Swapping side chains at an antibody's interface with D-dopachrome decarboxylase

Target, D-dopachrome decarboxylase from Neoheterodontei (the sequence may be one domain of it): MPLCFIYTNLKSECFGEDFEENFISCLADTLSKPKDRITVILNAGSRMTYAGEKQDGVLCQIHSIGVFDQERNPDYFHKLCSWLSAETKLEPSRITLQFIDLPAHMVKKGL

Starting binder, an antibody Fv made of a VH and a VL domain: VH: QVQLQQPGAELVKPGASVKLSCKASGYDYDFIFINWVKQRPGQGLEWIGNIIGGPDYINYNEKFKRKATLTVDTSSSTAYMQLSSLTSDDSAVYYCVREFFSYGEGDYWGQGTLVTVSA VL: DIVMTQAAPSVSVTPGESVSISCRSSKSLEMSVGGYRLYWFLQRPGQSPQLLIYRASNRASGVPDRFSGSGSGTAFTLRISRVEAEDVGVYYCLQDFGRVDTFGAGTKLELK

Backbone model:
């Protein structure tokens, strides 16, 4: 069950109403996961520094079970960074992706 | 320093296609960000579309969606725009321009390719 | 699509004097607090366009400080002080707030 948290100082108005749905589609294709298993949370308008400076930036953290490893991650970074850069009109150096591998016993959807 | 190189001119016949090239050098990114802009003689600038990193992300101005096809070859750092079903309305200068929307960097426009559509 | 309006198709100015060029957008261009997705370009006769101002108020590298940008929301101004002959050309505003970028129609600067 991938959980994606996006933190940015960009205003929510920079993101279309369909941003989360479109990013879920991108994530589903990239991670080979069903769309209905993916959650995207957009935290826009944050006060933040990026790379130690007051500048525009995006931090995208993705938590998932069993999809991240040294061989697959470079392709994920390329596809997701390109997509986010295009959507935010920020150069790739303003996009940070963090992948967090989860053991299956650490994640549960409520009953 | 980023530089974008375009051929100076293309002469083409109505109904044909042309593939315009834009070779980038001096990029310090793994990705290519190229915008394409049309300018008819004596007219203003029209944004055609952009391509980022390859076929994974392409945006078109709706006006050009059926006219232009954007591609990139990252191994040669070259962006392409194919114009199809050419008419006299397609006679213009076509510029490529990098992602000049980054912080602290200037833009780089290619010198433009003059496309002339004549029988 | 966001419509960009440059109401004046041309302006005339005496060399050494100052001039302002206006651009309005149909939608707010604010991307972050105090940050705007608005750009100014100069196209000199026979040349490619050149970036002057990015993010509404920041001068691009190598642009003289007599060029300044200001404005917020939907209304933006390019000011050129101590106008020189090399400043002759057409000035365009551009927005990149949405997925579709749009240019203003341009404002031609002429010397008297």
């Amino acid at each position: 069950m991938p959980l994606c948290f996006i933190y940015t100082n960009l205003k929510s108005e920079c993101f279309g109403e369909d941003f989360e749905e479109n990013f879920i589609s991108c994530l589903a294709d990239t991670l080979s996961k069903p769309k209905d298993r993916i959650t995207v949370i957009l935290n826009a308008g944050s006060r933040m520094t990026y790379a130690g400076e007051k500048q525009d930036g995006v931090l995208c953290q993705i938590h998932s079970i069993g999809v991240f490893d040294q061989e697959r991650n470079p392709d994920y970074f390329h596809k997701l960074c390109s997509w986010l850069s295009a959507e935010t009109k920020l150069e790739p150096s303003r996009i940070t992706l963090q992948f967090i591998d989860l053991p299956a016993h650490m994640v549960k959807k409520g009953l | 320093q980023v530089q974008l190189q375009q051929p100076g001119a293309e002469l083409v016949k109505p109904g044909a296609s042309v593939k315009l090239s834009c070779k980038a050098s001096g990029y310090d990114y793994d990705f290519i960000f190229i915008n394409w802009v049309k300018q008819r003689p004596g007219q203003g600038l029209e944004w055609i579309g952009n391509i980022i990193g390859g076929p994974d992300y392409i945006n078109y101005n709706e006006k050009f969606k059926r006219k232009a096809t954007l591609t990139v070859d990252t191994s040669s750092s070259t962006a392409y725009m194919q114009l199809s079903s050419l008419t006299s309305d397609d006679s213009a200068v076509y510029y490529c321009v990098r992602e000049f929307f980054s912080y602290g960097e200037g833009d780089y426009w290619g010198q433009g390719t003059l496309v002339t559509v004549s029988a | 699509d966001i419509v960009m309006t440059q109401a004046a198709p041309s302006v005339s100015v005496t060399p050494g004097e100052s001039v302002s060029i206006s651009c309005r957008s149909s939608k707010s261009l604010e991307m972050s607090v105090g940050g705007y997705r608005l750009y100014w370009f100069l196209q000199r006769p026979g040349q490619s366009p050149q970036l002057l101002i990015y993010r509404a108020s920041n001068r691009a590298s190598g642009v003289p400080d007599r060029f300044s940008g200001s404005g917020s929301g939907t209304a933006f101004t390019l000011r050129i002080s101590r106008v020189e002959a090399e400043d002759v050309g057409v000035y365009y505003c551009l927005q990149d707030f949405g997925r579709v970028d749009t240019f203003g129609a341009g404002t031609k600067l002429e010397l008297k």

Residues are numbered sequentially along each chain as shown, not by an antibody numbering scheme. All structures and outcomes here are computed: the effect on binding is judged from modelled complexes, and nothing has been measured.

The site on the target combines helix residues (E13, C14, D18, F19, N22, then H78 to T88, P92 and R94) with loop residues (N9, L10, K11, D56, K89, L90, E91). It offers two lysines, K11 and K89, several acids, and a less polar patch around W83, A86 and P92. In the starting model, VH covers that patch with F31, F33, I52 and Y57, while Y103 reaches target D56 and R94. VL supplies much of the charge: E30 pairs with target K11, R55 with D56, R99 with E87 and D101 with K89. VL F97 rests against target E13 and C14.

Each mutant below changes the working design, meaning the best design so far. A mutant replaces it only if it is predicted to bind better.

What happens when VL takes R37→E/R99→I? R37, in CDR-L1, hydrogen-bonds through its side chain to the backbone of target T88 and lies against K89. R99, in CDR-L3, forms a salt bridge with target E87.
Prediction: the mutant is predicted to be very harmful, and the working design stays. The model no longer places the binder reliably, so new contacts cannot be read. A likely reason is charge: both mutations remove a positive group, and one adds a negative group near acidic residues.

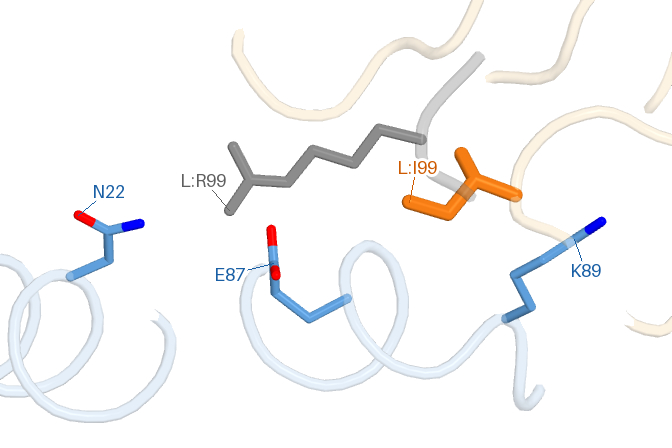
Close-up of VL R99→I with target N22, E87 and K89; the old side chain is gray, the new one orange and the target's residues blue. Each close-up shows one of several predicted models, with close polar atoms joined by dashes; the text counts only contacts that most of the models share.

What does the pair VH Y29→F/VL E30→R do? Y29, in CDR-H1, has no lasting contact with the target. E30, in CDR-L1, packs against target K11 and forms a salt bridge with it.
Prediction: computed binding goes down sharply, and the mutant is dropped. Its pose is too uncertain to interpret contact by contact. E30→R would set a positive side chain against a positive lysine, which probably contributes, though the pair does not isolate it.

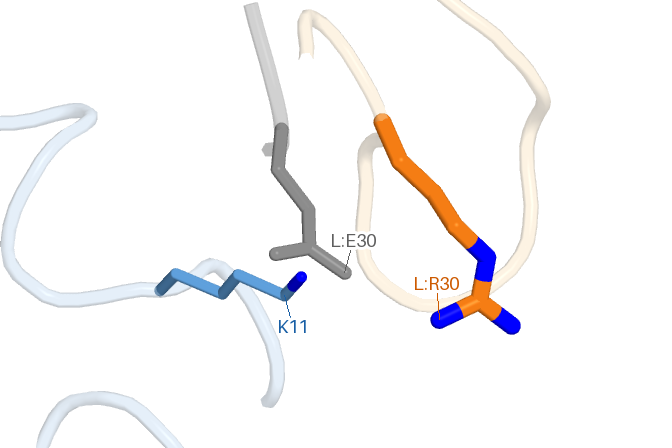
Close-up of VL E30→R with target K11.

How does VL G98→E/D101→T fare? Both residues are in CDR-L3 and both meet target K89: G98 through a backbone hydrogen bond, D101 through a salt bridge.
Prediction: binding is expected to hold about level, so the working design is kept. E98 preserves the backbone hydrogen bond, while T101 has no steady contact. VL D96 now packs on K89 and forms a salt bridge with it, which may make up for the lost acid.

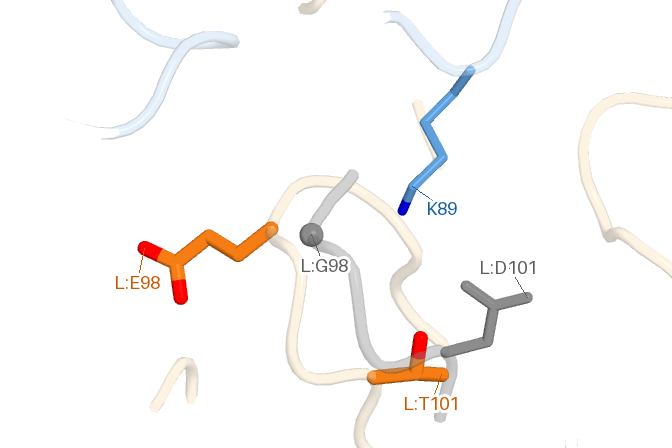
Close-up of VL G98→E and D101→T with target K89.

What if VL carries S32→Q/R37→G? S32, in CDR-L1, packs on target L10 and hydrogen-bonds to D56. R37 makes the T88 and K89 contacts already described.
Prediction: the mutant is predicted to impair binding severely, and it is not carried forward. No trustworthy placement remains to examine. Glycine has no side chain to replace R37's hydrogen bond, and the longer glutamine may fit poorly where serine sat; the two effects cannot be separated.

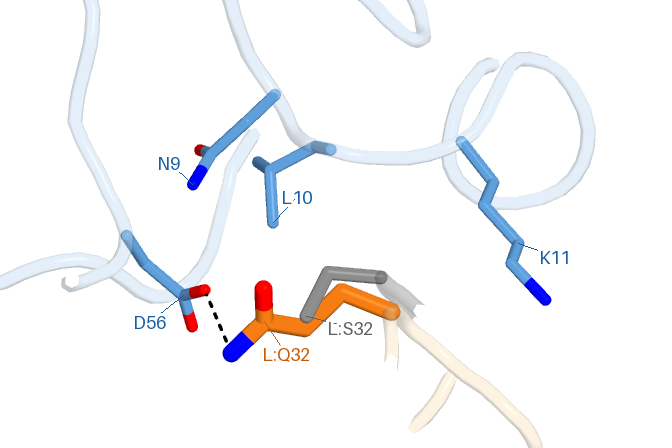
Close-up of VL S32→Q with target N9, L10, K11 and D56.

What follows from VH Y29→F/G106→P? Neither Y29 in CDR-H1 nor G106 in CDR-H3 holds a steady contact with the target.
Prediction: the mutant is predicted to be harmful, and the working design is unchanged. The binder's placement becomes unreliable. The original contacts do not explain this; one possibility is that proline, a rigid residue, disturbs the shape of the CDR-H3 loop.

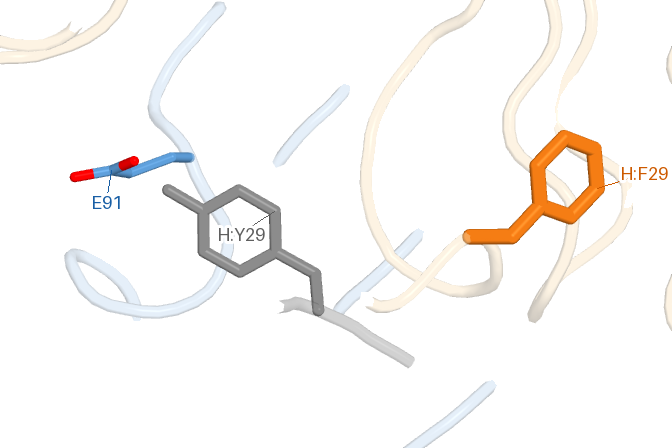
Close-up of VH Y29→F, with the mutant laid onto the earlier design's pose, and target E91.

What is the effect of VL F97→L/R99→S? F97, in CDR-L3, packs on target E13 and C14, and R99 holds its salt bridge with E87.
Prediction: this mutant is predicted to diminish binding, so it is set aside. L97 keeps only slight contact with E13 and C14, and S99 has none that lasts. VH P55 gains W83, and VL R55 and D96 gain hydrogen bonds at K89, but VH F31 loses C81 and Y57 loses A86. Serine cannot replace arginine's charge, a probable part of the loss.

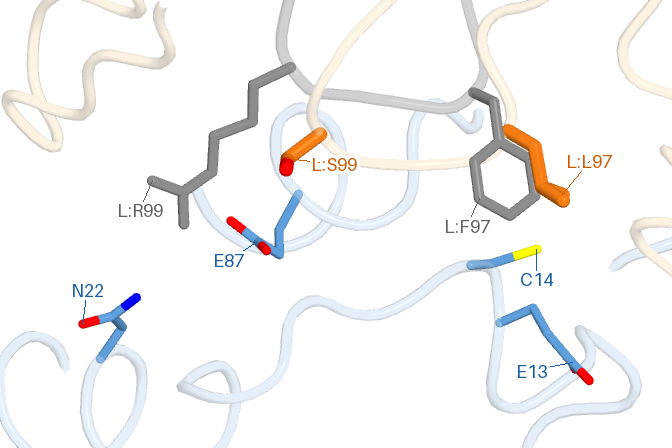
Close-up of VL F97→L and R99→S with target E13, C14, N22 and E87.

What does VH I52→V/Y103→N change? I52, in CDR-H2, packs on target A86. Y103, in CDR-H3, hydrogen-bonds to D56 and packs on R94.
Prediction: the mutant is predicted to improve binding, and it becomes the working design. V52 touches S82 and A86 only lightly, while N103 gives up both tyrosine contacts and makes a backbone hydrogen bond to E91. Elsewhere, VH D30 hydrogen-bonds to H78, F33 reaches A86 and P55 reaches S82, while VH F31 loses C81 and VL R55 loses its salt bridge with D56. The smaller side chains may let VH settle differently, but neither mutation can be credited alone.

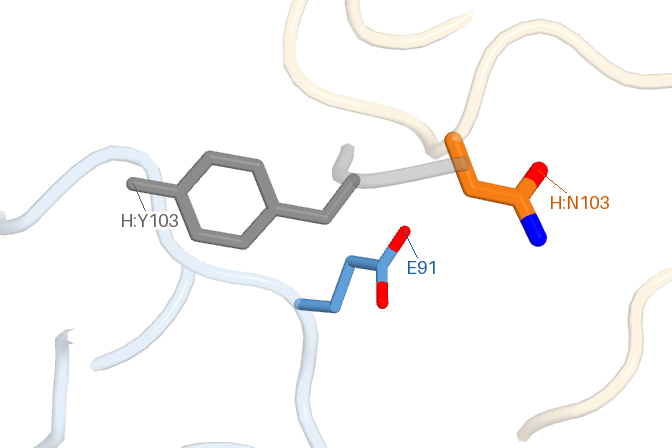
Close-up of VH Y103→N, with the old binder laid onto the new pose, and target E91.

How does the new working design respond to VH F31→Y/VL E30→Y? F31, in CDR-H1, packs on target S82 and P92. E30 still packs on K11 and forms a salt bridge with it.
Prediction: computed binding goes down, and the mutant is not kept. Y31 holds P92 but not S82, and Y30 packs on K11 without the salt bridge. VH N103 also loses its bond to E91. VL S32, V33 and G34 gain contacts with L10, Q55 and D56, evidently not enough. The missing negative charge beside K11 is a plausible cause.

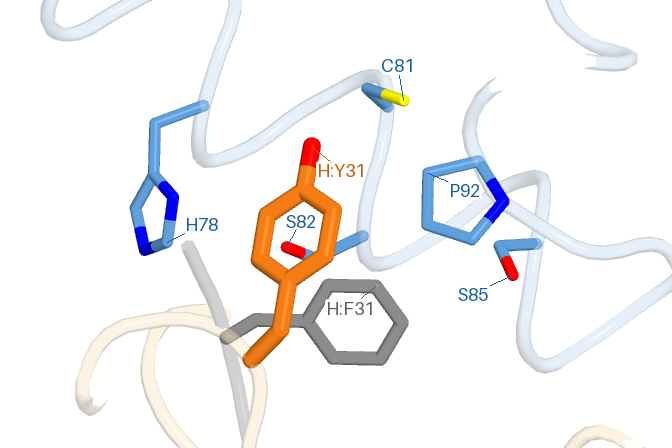
Close-up of VH F31→Y with target H78, C81, S82, S85 and P92.

What comes of VL V33→Q/R99→L? V33, in CDR-L1, only grazes target K11. R99 now forms salt bridges with both D18 and E87.
Prediction: the mutant is predicted to be very harmful, and the working design stands. Q33 has no steady contact, and L99 merely brushes E87 and K89. VH V52 gains A86 and VL S32 gains L10, without rescuing the mutant. Leucine is uncharged, so it cannot answer the two acids; that is the likelier source of the loss.

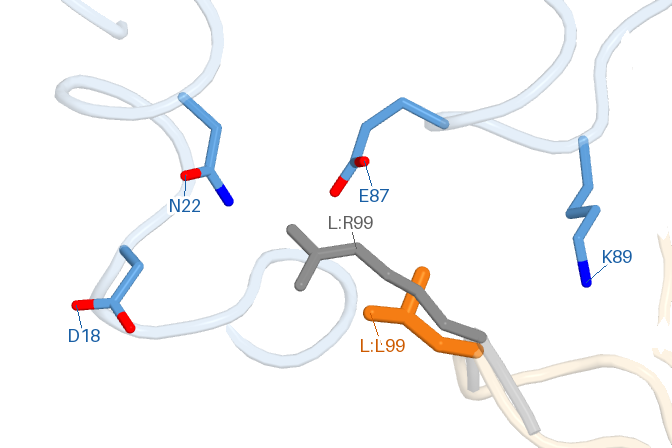
Close-up of VL R99→L with target D18, N22, E87 and K89.

What does VH Y57→L/VL E30→D do? Y57, in CDR-H2, packs on target W83, A86 and E87 and hydrogen-bonds to E87. E30 serves K11 as before.
Prediction: the mutant is predicted to be roughly neutral, and it does not displace the working design. L57 keeps only W83, whereas D30 retains both the packing and the salt bridge with K11. VH V52 gains A86, and F100 gains S85 and K89, while F101 loses K89 and L90 and N103 loses E91. Aspartate carries the same charge as glutamate, which fits its easy acceptance.

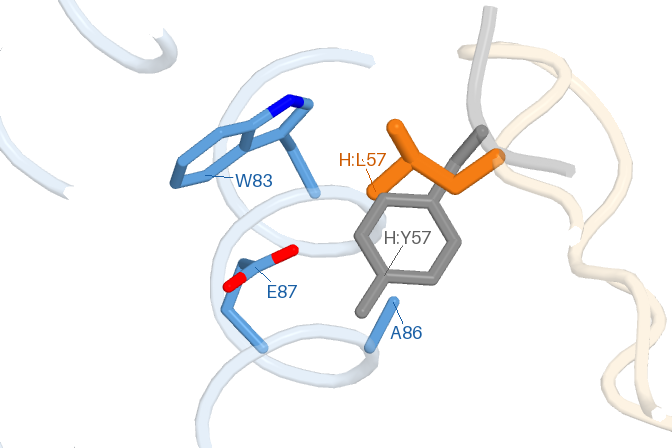
Close-up of VH Y57→L with target W83, A86 and E87.

And VH F31→L/Y57→T? F31 packs on target S82 and P92; Y57 has the W83, A86 and E87 contacts just described.
Prediction: the mutant is predicted to impair binding, and it goes no further. L31 keeps both of F31's contacts, but T57 keeps only A86. VH V52 gains A86, and VL D96 loses its backbone hydrogen bond to K89. Threonine is small and offers W83 little nonpolar surface, a likely contributor.

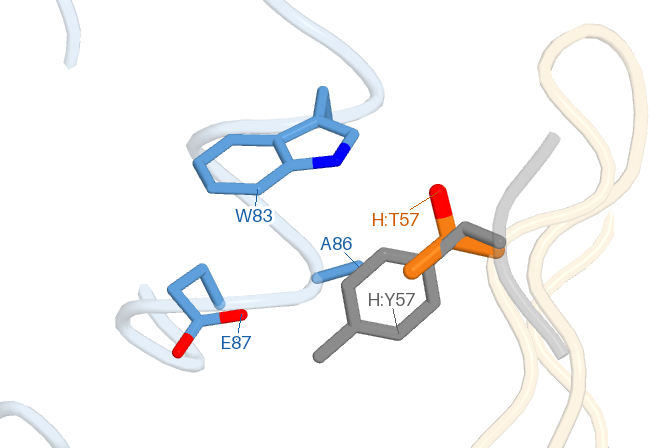
Close-up of VH Y57→T with target W83, A86 and E87.

Where does VL V33→W/R99→S lead? V33 just grazes target K11, and R99 bridges D18 and E87.
Prediction: computed binding falls steeply, and the working design remains. W33 finds plenty to touch: its side chain hydrogen-bonds to the backbone of M48 and packs on K54 and Q55, and its own backbone bonds to D56. S99 has no steady contact. VL M31 and S32 gain D56 and N9, and VH V52 gains A86, but E30 and M31 lose contacts with K11 and VH N103 loses E91. The new contacts apparently do not offset the lost arginine charge and the disturbance near K11.

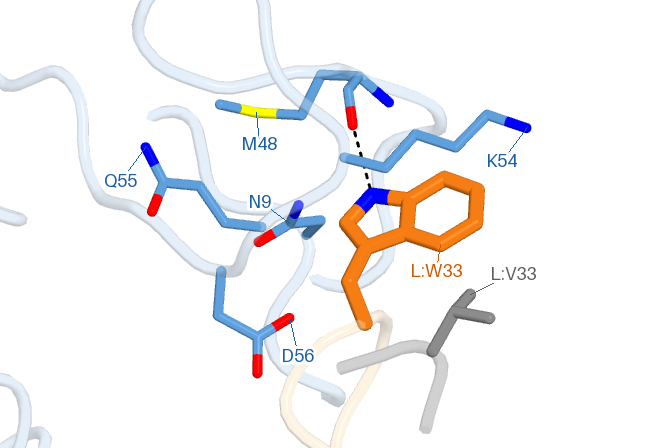
Close-up of VL V33→W, with the old binder laid onto the new pose, and target N9, M48, K54, Q55 and D56.

What about VH G54→N/S102→N? G54, in CDR-H2, lightly touches target H78, and S102, in CDR-H3, lightly touches E91.
Prediction: computed binding stays about where it was, so nothing is carried forward. N54 adds faint contact with K79 and S82, and N102 touches E91 as lightly as serine did. VH N103 exchanges its backbone hydrogen bond to E91 for one from its side chain, while VH P55 loses S82 and VL D96 loses its bond to K89. Small gains and losses seem to cancel.

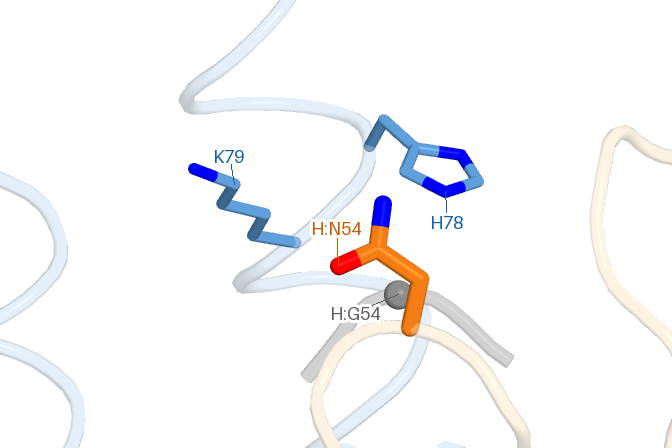
Close-up of VH G54→N with target H78 and K79.

What does VH F101→I/VL G98→D do? F101, in CDR-H3, packs on target K89, L90 and E91. G98 makes a backbone hydrogen bond to K89.
Prediction: the mutant is predicted to diminish binding, and the working design is retained. I101 has no steady contact, and D98 only skims K89. VH N103 trades its hydrogen bond to E91 for packing, and VL R99 packs on E87. Isoleucine lacks phenylalanine's broad aromatic face, which may explain the empty spot, though G98→D may also contribute.

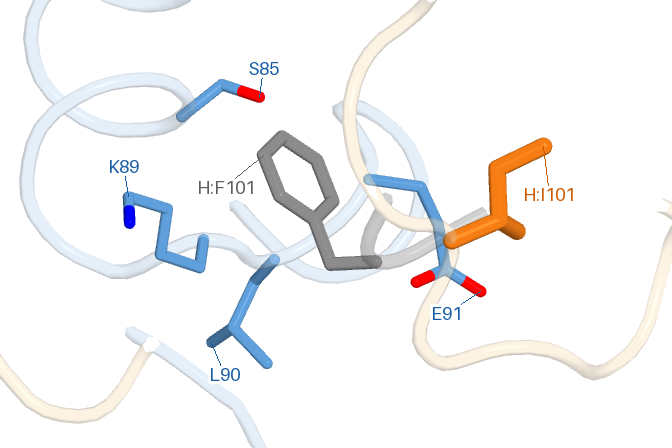
Close-up of VH F101→I with target S85, K89, L90 and E91.

What does VL M31→A/D96→T bring? M31, in CDR-L1, packs on target L10 and shares a backbone-to-backbone hydrogen bond with K11. D96, in CDR-L3, makes a backbone hydrogen bond to K89.
Prediction: the mutant is predicted to boost binding, and it becomes the working design. A31 keeps the backbone bond to K11 without packing on L10, and T96 only lightly touches K89. VH V52 gains A86 and N103 packs on E91, while VL R37 stops packing on K89. These mixed changes do not clearly explain the gain, and the mutations are not separated.

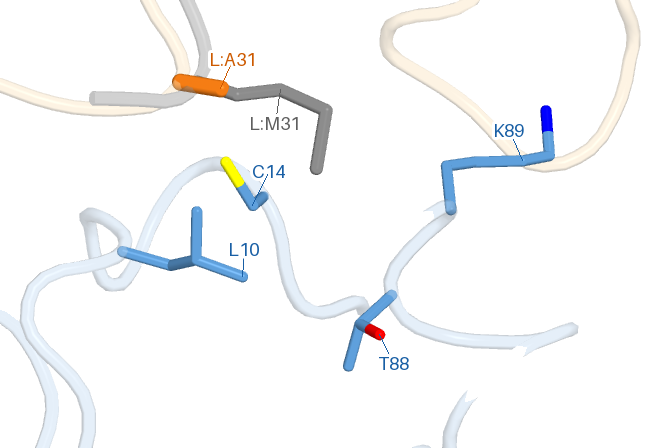
Close-up of VL M31→A with target L10, C14, T88 and K89.

How does VH F31→L/G54→A compare with this newer working design? F31 packs on target H78, S82 and P92, and G54 lightly touches H78.
Prediction: the mutant is predicted to be harmless but no better, so the working design holds. L31 keeps S82 and P92 but not H78. A54 lightly touches H78, K79 and S82, and VH P55 swaps S82 for K79. Leucine is still nonpolar, which suits this patch.

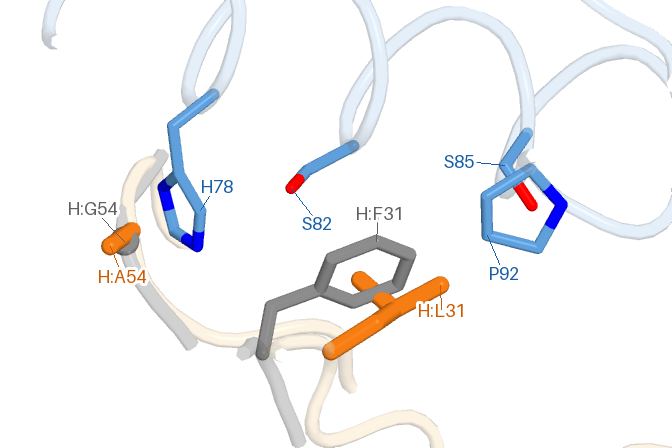
Close-up of VH F31→L and G54→A with target H78, S82, S85 and P92.

The best design overall therefore carries VH I52→V/Y103→N and VL M31→A/D96→T. It is predicted to bind far better than the starting design, with a confidently modelled interface.

Final binder: VH: QVQLQQPGAELVKPGASVKLSCKASGYDYDFIFINWVKQRPGQGLEWIGNIVGGPDYINYNEKFKRKATLTVDTSSSTAYMQLSSLTSDDSAVYYCVREFFSNGEGDYWGQGTLVTVSA VL: DIVMTQAAPSVSVTPGESVSISCRSSKSLEASVGGYRLYWFLQRPGQSPQLLIYRASNRASGVPDRFSGSGSGTAFTLRISRVEAEDVGVYYCLQTFGRVDTFGAGTKLELK

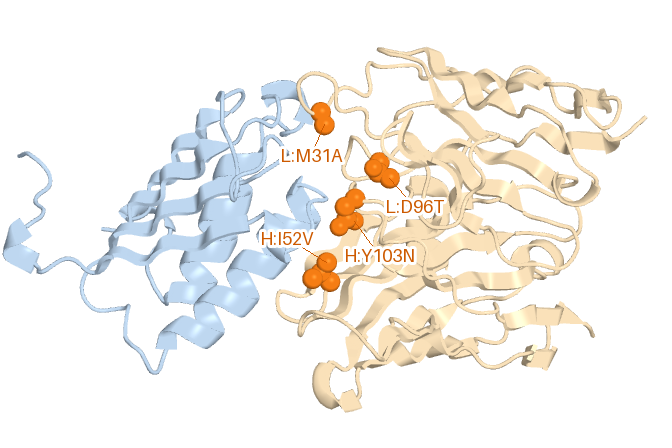
The whole final complex, with the target pale blue, the binder pale orange and the side chains that differ from the start shown as orange spheres.

What does this target want from a binder? The predictions favor matching its charges first. VL R99 faces target D18 and E87, and every mutant replacing it with I, S or L is predicted to lose, though always alongside a second mutation. An arginine belongs there. VL E30 faces K11: aspartate is tolerated, while mutants with arginine or tyrosine fare worse, so an acid is the safer choice. VL R37, which reaches the backbone of T88, also looks worth keeping, since both mutants that change it collapse. VL D101 answers K89; its loss was tolerated when D96 took over, a backup the final design no longer has.

The nonpolar patch favors broad, largely nonpolar side chains. At VH 57, tyrosine covers W83, A86 and E87; leucine holds level in its pair, but threonine's pair loses. At VH 31, phenylalanine or leucine suits S82 and P92. VH F101 and VL F97 are best left aromatic on present evidence, although their partner mutations share the blame. Small residues fit at VH 52 and 103 and at VL 31 and 96, where the two predicted gains arise, each from an unseparated pair.

The predictions advise against removing or reversing charge opposite K11, D18 and E87, and against assuming that more contacts mean better binding, as VL W33 shows. VH G54 offers little either way, and proline at VH 106 is a risk that remains unproven.